Engineer: How does a nanobody grip a patch of methionines and small or aliphatic side chains, edged by polar and charged groups? That is the problem this site on Bacillus thioredoxin poses.

The target: MKVIKFKQNACRPCQMLENFHTFELGVEPDITYNLSNGDDESINAAMKFGIMAAPVLVLVDDDENEIERIVGFDGKQDLIRDMFLKAGRIEG

The starting nanobody, our first reference: QVQLVESGGGLVQAGGSLRLSCAASGRTSSINAMGWFRRAPGKEREFVATIAFGIGVPFYTDSVKGRFTISRDHAKNTVSLQMNSLRPEDTAVYYCAALVGPRFSRSSETYDYWGQGTRVTVSA

Predicted structure:
Amino acid sequence: MKVIKFKQNACRPCQMLENFHTFELGVEPDITYNLSNGDDESINAAMKFGIMAAPVLVLVDDDENEIERIVGFDGKQDLIRDMFLKAGRIEG
Amino acid sequence: QVQLVESGGGLVQAGGSLRLSCAASGRTSSINAMGWFRRAPGKEREFVATIAFGIGVPFYTDSVKGRFTISRDHAKNTVSLQMNSLRPEDTAVYYCAALVGPRFSRSSETYDYWGQGTRVTVSA
């Protein structure tokens, strides 16, 4: 399983999410797409997963099929921790 | 509920341009994306372009990338489709659609509100 993050520039919840997973959980997503970059890879990924908000975390299987997602940051810290635990990126 | 009114259709020669507009009225605060589908004679309605309001990101079908630009006008919940370098195969009725659901989709079945359509004819 992998964790994919979608973000934008000038996005306070994106910064709060990044601070939380980087400094409080000590973990990075396996892939980060910054939609503000406008590159084809990021836009195609957003289209594939139907992304209409930022930030979004998507838990995927080894074939990149979506298992679950978390939209936004506020009030979701426990859900975010559980997602990284499910992916095996942090220890319980 | 929500009403969508398209405008800007017409007849144009290949290589020309048209600008479509769609105005949403009614209970528009729940709309998460607006976009365009088209139906050519004898074909099913196909996805053209959608803009997601929360992230400001436009999505396009491959055949229109680089030629069409979707944009959102300010506070009126209006979207426009600038269609450049038009080809005869772009001939269709263009429908404005609005999505209330939480996830973008290219499937017309997921869009909640529809306009009546505006005809675009591109002559050779």

Analyst: All structures and binding effects here are computed, with no experimental confirmation.

Engineer: In the binder's CDR2, Val57 rests against target Leu35. Is p.Val57Glu predicted to be neutral for binding?

Analyst: No, strongly detrimental. No reliable pose emerges, probably because a carboxylate is costly to strip of water beside leucine.

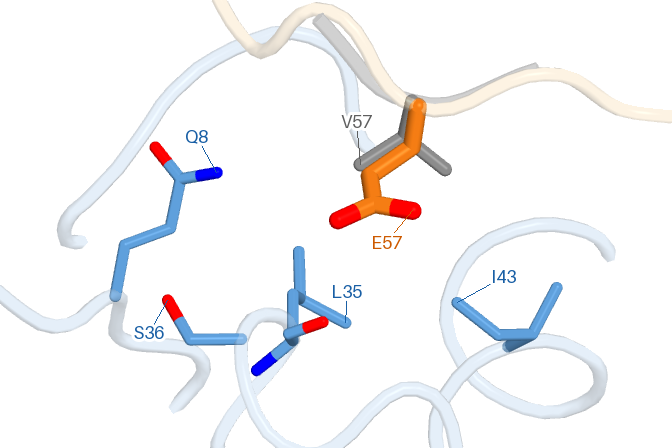
p.Val57Glu overlaid on the reference pose, with the old side chain gray, the new orange, and target residues including Leu35 blue. Each close-up shows one of several predicted models, with close polar atoms joined by dashes; the text counts only contacts that most of the models share.

Engineer: Ala33 in CDR1 and Pro102 in CDR3 graze target Met52. Does p.Ala33Leu/p.Pro102Leu send predicted binding up, down, or leave it flat?

Analyst: Far down, with no dependable placement. Either leucine might crowd that methionine.

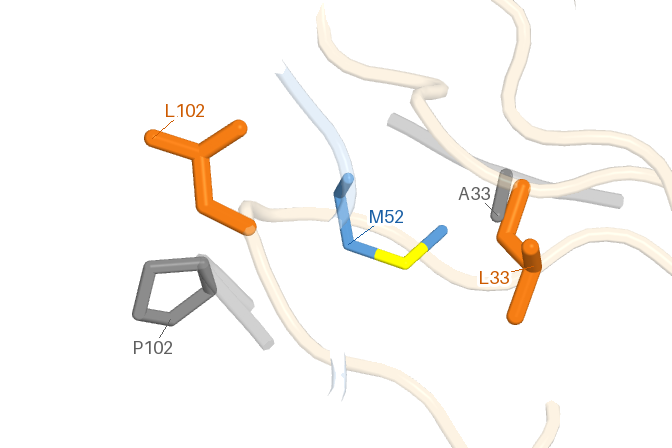
p.Ala33Leu/p.Pro102Leu beside target Met52.

Engineer: Binder Pro102 skims target Met52, while Thr110 has no stable contact. Hypothetically, would p.Pro102Glu/p.Thr110Ser make binding worse or better?

Analyst: Much worse, by prediction, and the pose becomes uncertain. Such sparse contacts don't explain why.

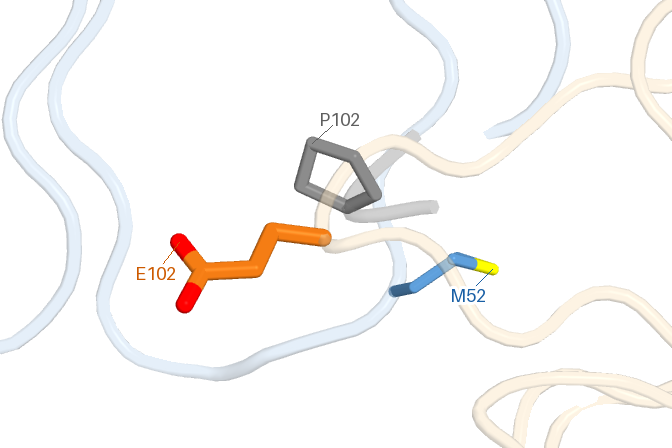
p.Pro102Glu overlaid on the reference pose near target Met52.

Engineer: Binder Ile55 touches target Gln8, Ile51, Met52 and Ala53, its backbone hydrogen-bonding to Gln8. Binder Arg103 meets target Gly50 and salt-bridges Glu66, near Arg69. Is p.Ile55Leu/p.Arg103Thr neutral?

Analyst: No, it's predicted to be very harmful, leaving no convincing pose. The lost charge or the shifted branching could be responsible.

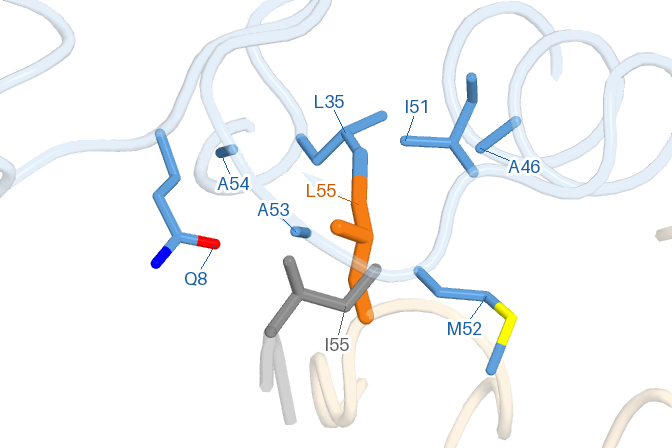
p.Ile55Leu among target Gln8, Ile51, Met52 and Ala53.

Engineer: This round revisits Pro102, beside target Met52, along with binder Asp112, which lacks steady contact. Up, down, or flat for p.Pro102Glu/p.Asp112Asn?

Analyst: Predicted binding goes up, making this the reference. Glu102 brushes target Gly50 and Met52, and Asn112 makes no lasting contact. Glu102 fares badly alongside Ser110, so its partner mutation seems to matter, though contacts don't show how.

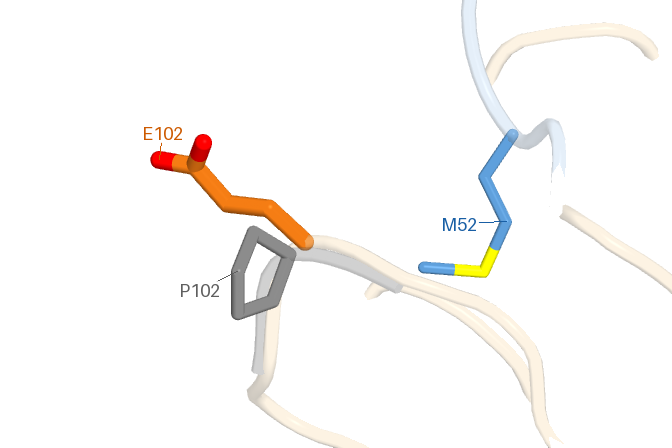
p.Pro102Glu beside target Met52.

Engineer: Binder Gly54 grazes target Met52, and Ser107 holds nothing steadily. Would p.Gly54Ile/p.Ser107Ala be expected to bind worse or better?

Analyst: Neither, so the reference stays. Both new residues remain about as uninvolved as the old, which may explain it.

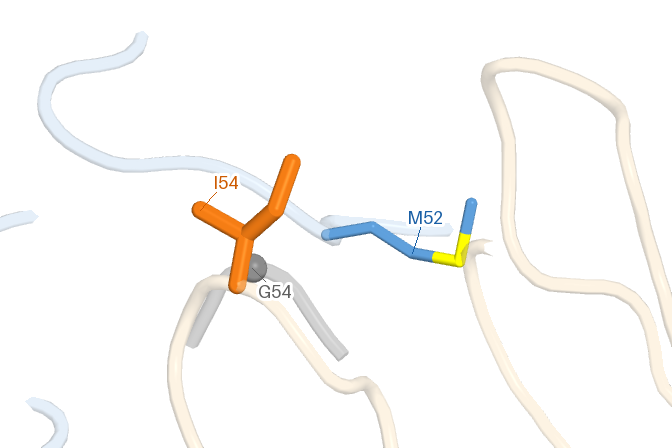
p.Gly54Ile beside target Met52.

Engineer: In CDR3, Gly101 just reaches target Met52, and Tyr111 has no regular target partner. Is p.Gly101Ser/p.Tyr111Trp neutral?

Analyst: No, it's predicted to be beneficial, and both carry forward. Their contacts are unchanged, so any explanation, such as a steadier loop, is conjecture.

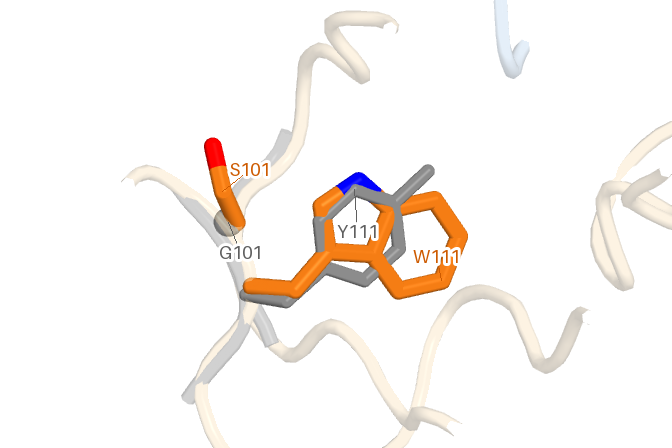
p.Gly101Ser/p.Tyr111Trp, with no target residue near enough to draw.

Engineer: Ala52 in CDR2 lies against target Met52. Up, down, or flat for p.Ala52Asp?

Analyst: Sharply down in the prediction, without a trustworthy pose. Pressing a charge against methionine's nonpolar side chain is probably costly.

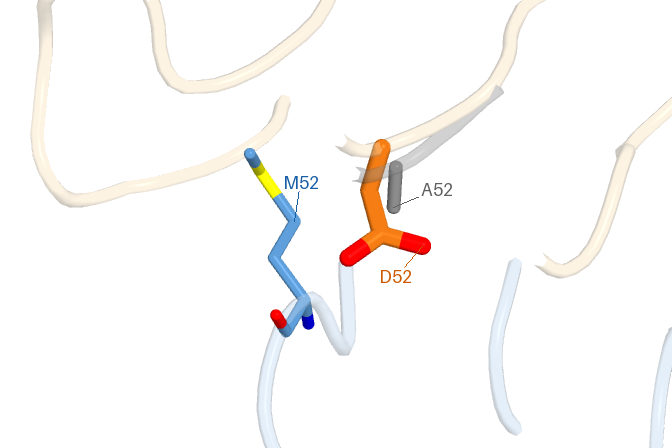
p.Ala52Asp overlaid on the reference pose near target Met52.

Engineer: Binder Arg103 pairs with target Glu66 and touches Gly50 and Arg69. Binder Phe104 covers target Met47, Gly50 and Met52, hydrogen-bonding backbone to backbone with Gly50. Would p.Arg103Gly/p.Phe104Tyr be worse or better?

Analyst: Far worse as modelled, with no settled placement. Glycine forfeits the salt bridge, and tyrosine may bury a hydroxyl unfavorably, but their effects can't be separated.

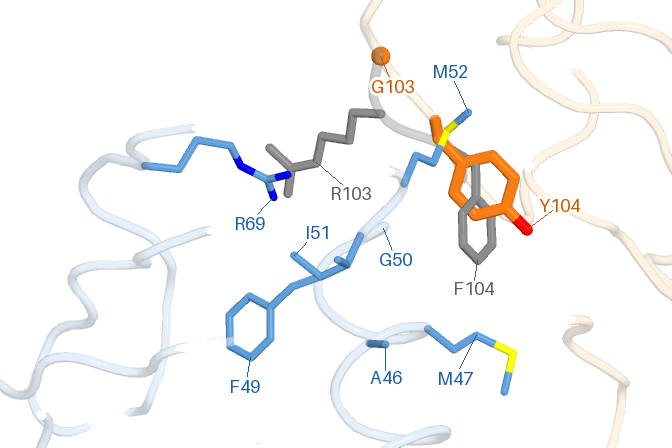
p.Arg103Gly/p.Phe104Tyr overlaid on the reference pose near target Met47, Gly50, Met52 and Arg69.

Engineer: Arg106 in CDR3 leans on target Met47. Is p.Arg106Pro neutral?

Analyst: No, predicted binding improves, and it joins the reference. Pro106 has no steady contact, but binder framework Phe47 now meets target Met47, and binder Val57 reaches target Ile43. Removing arginine or stiffening the loop may let these nonpolar surfaces settle together.

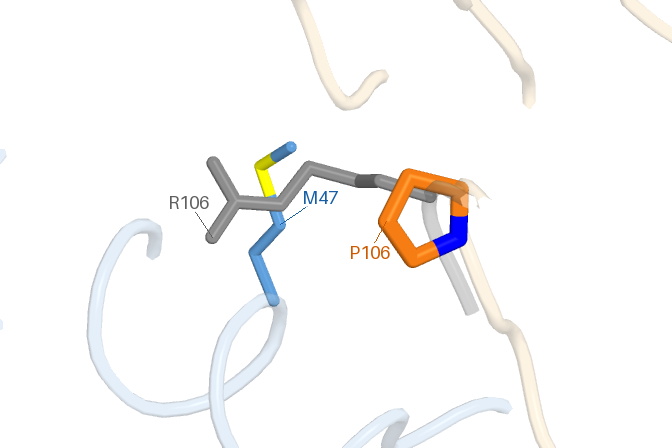
p.Arg106Pro near target Met47.

Engineer: Binder Ala52 and Val57 touch target Met52 and Ile43, respectively. Up, down, or flat for p.Ala52Ile/p.Val57Trp?

Analyst: Predicted binding falls steeply. Ile52 keeps Met52 and Trp57 shifts to target Ser36, while binder Ile55 loses its hydrogen bond to target Gln8 and its Met52 contact. Added bulk probably displaces CDR2.

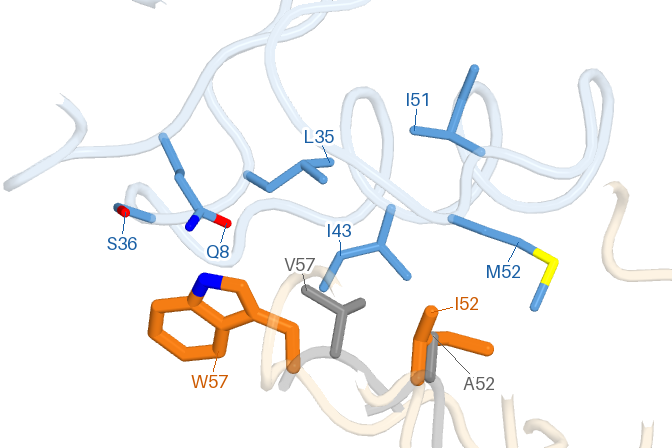
p.Ala52Ile/p.Val57Trp among target Gln8, Ser36, Ile43 and Met52.

Engineer: Binder Ala52 and Ile55 share target Met52, with Ile55 also engaging target Gln8 and Ala53. Would p.Ala52Val/p.Ile55Leu bind worse or better?

Analyst: Much worse, the prediction says. Val52 retains Met52 and Leu55 adds target Leu35, Ile51 and Ala54, but binder Val57 loses target Ile43. The broader contact may come with a poorer fit.

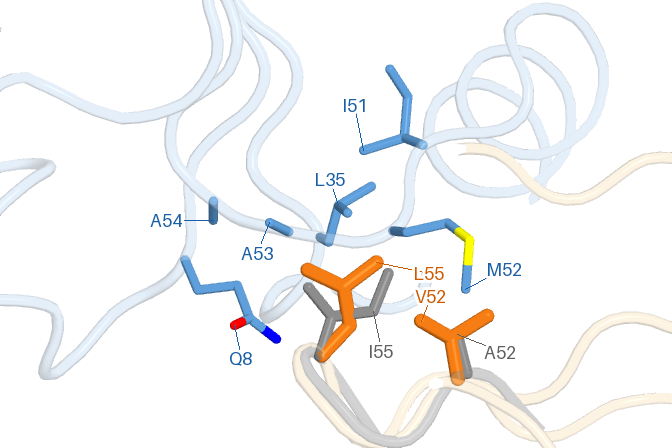
p.Ala52Val/p.Ile55Leu among target Gln8, Leu35, Ile51 and Met52.

Engineer: Binder Ala33 skims target Met52, while Phe59 in CDR2 spans target Ile43, Ala46 and Met47. Is p.Ala33Arg/p.Phe59Asp neutral?

Analyst: No, it's expected to be severely detrimental, and no credible pose remains. Swapping the ring on that nonpolar helix face for a charge is a plausible cause, though Arg33 may contribute.

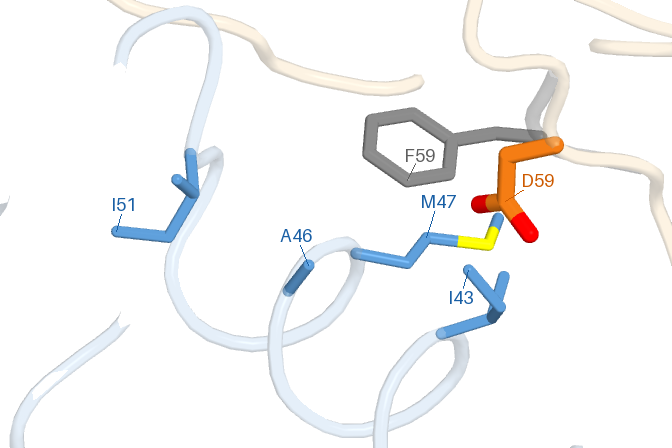
p.Phe59Asp overlaid on the reference pose near target Ile43, Ala46 and Met47.

Engineer: Binder Gly54 now brushes target Gln8 and Met52, and binder Ser108 has no persistent contact. Up, down, or flat for p.Gly54Ile/p.Ser108Ala?

Analyst: Up in the prediction, giving a new reference. Ile54 only grazes target Met52 and Ala53, and Ala108 stays unengaged, so contacts explain little. The earlier, neutral Ile54 round differs in both partner and background, so neither mutation earns sole credit.

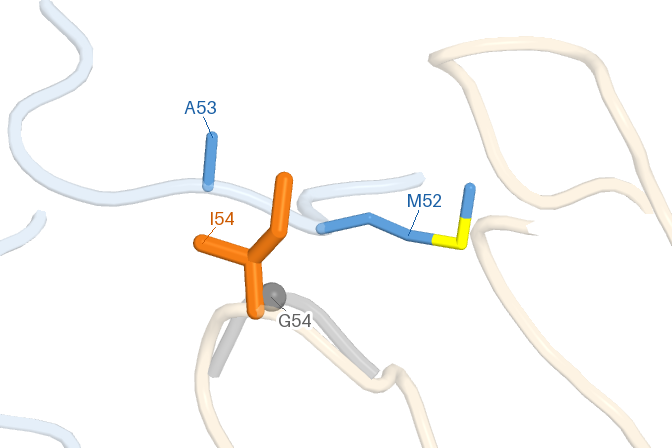
p.Gly54Ile beside target Met52 and Ala53.

Engineer: Asn32 in CDR1 lightly meets target Met52, and binder Arg103 still pairs with target Glu66. Would p.Asn32Lys/p.Arg103Gln be worse or better?

Analyst: Worse, as computed. Lys32 settles against Met52, while Gln103 keeps target Gly50 and Arg69 and hydrogen-bonds to the backbone of target Phe49. These apparently don't repay the lost salt bridge.

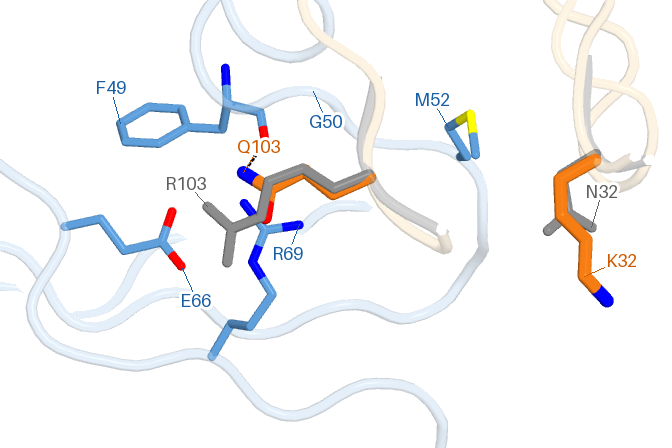
p.Asn32Lys/p.Arg103Gln among target Phe49, Gly50, Met52, Glu66 and Arg69.

Engineer: Binder Ile55 sits against target Gln8, Met52 and Ala53, and binder Arg103 against target Gly50, Glu66 and Arg69. Is p.Ile55Val/p.Arg103Lys neutral?

Analyst: No, the predicted loss is large. Both keep their contacts, including the hydrogen bond and salt bridge, which leaves it unexplained. Exact side-chain shape may matter.

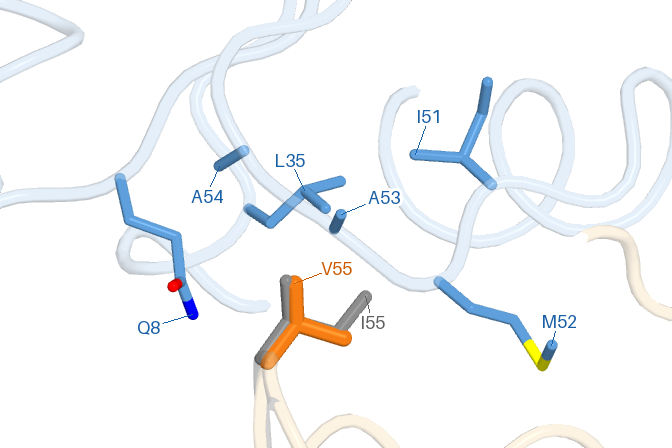
p.Ile55Val among target Gln8, Met52 and Ala53.

Engineer: Which design comes out best?

Analyst: The one carrying p.Gly54Ile/p.Gly101Ser/p.Pro102Glu/p.Arg106Pro/p.Ser108Ala/p.Tyr111Trp/p.Asp112Asn. It is predicted to bind far better than the start, with a confidently modelled interface.

Its sequence: QVQLVESGGGLVQAGGSLRLSCAASGRTSSINAMGWFRRAPGKEREFVATIAFIIGVPFYTDSVKGRFTISRDHAKNTVSLQMNSLRPEDTAVYYCAALVSERFSPSAETWNYWGQGTRVTVSA

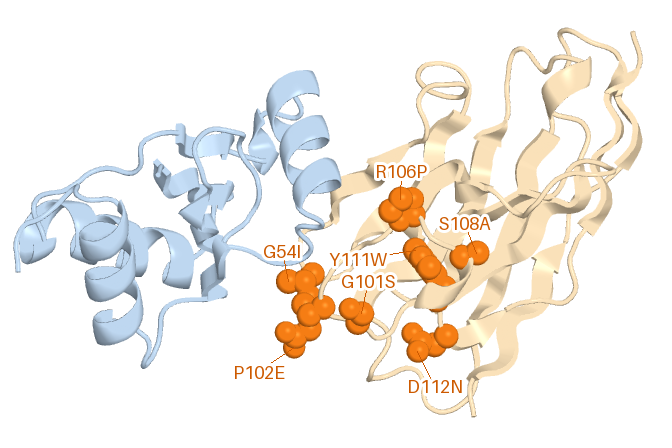
The final complex, with the target pale blue, the binder pale orange and mutated side chains as orange spheres.

Engineer: So what does this target want from a binder?

Analyst: The predictions favor a closely fitted nonpolar center. Small Ala52, together with Ile55, Leu99 and aromatic Phe104, surrounds target Met52. Binder Phe47, Phe59 and compact Val57 cover the helical surface formed by target Leu35, Ile43, Ala46 and Met47.

Polar links complete the interface: the backbones of binder Ile55 and Phe104 bond to target Gln8 and Gly50, binder Lys65 bonds to target Asn44, and binder Arg103 pairs with target Glu66.

The predictions disfavor acidic residues or extra bulk at binder positions 52 and 57. Every variant replacing Ile55, Phe59, Arg103 or Phe104 also loses, though always with a second mutation present. The predicted gains come from loop positions that end up with little direct contact, most clearly proline at 106.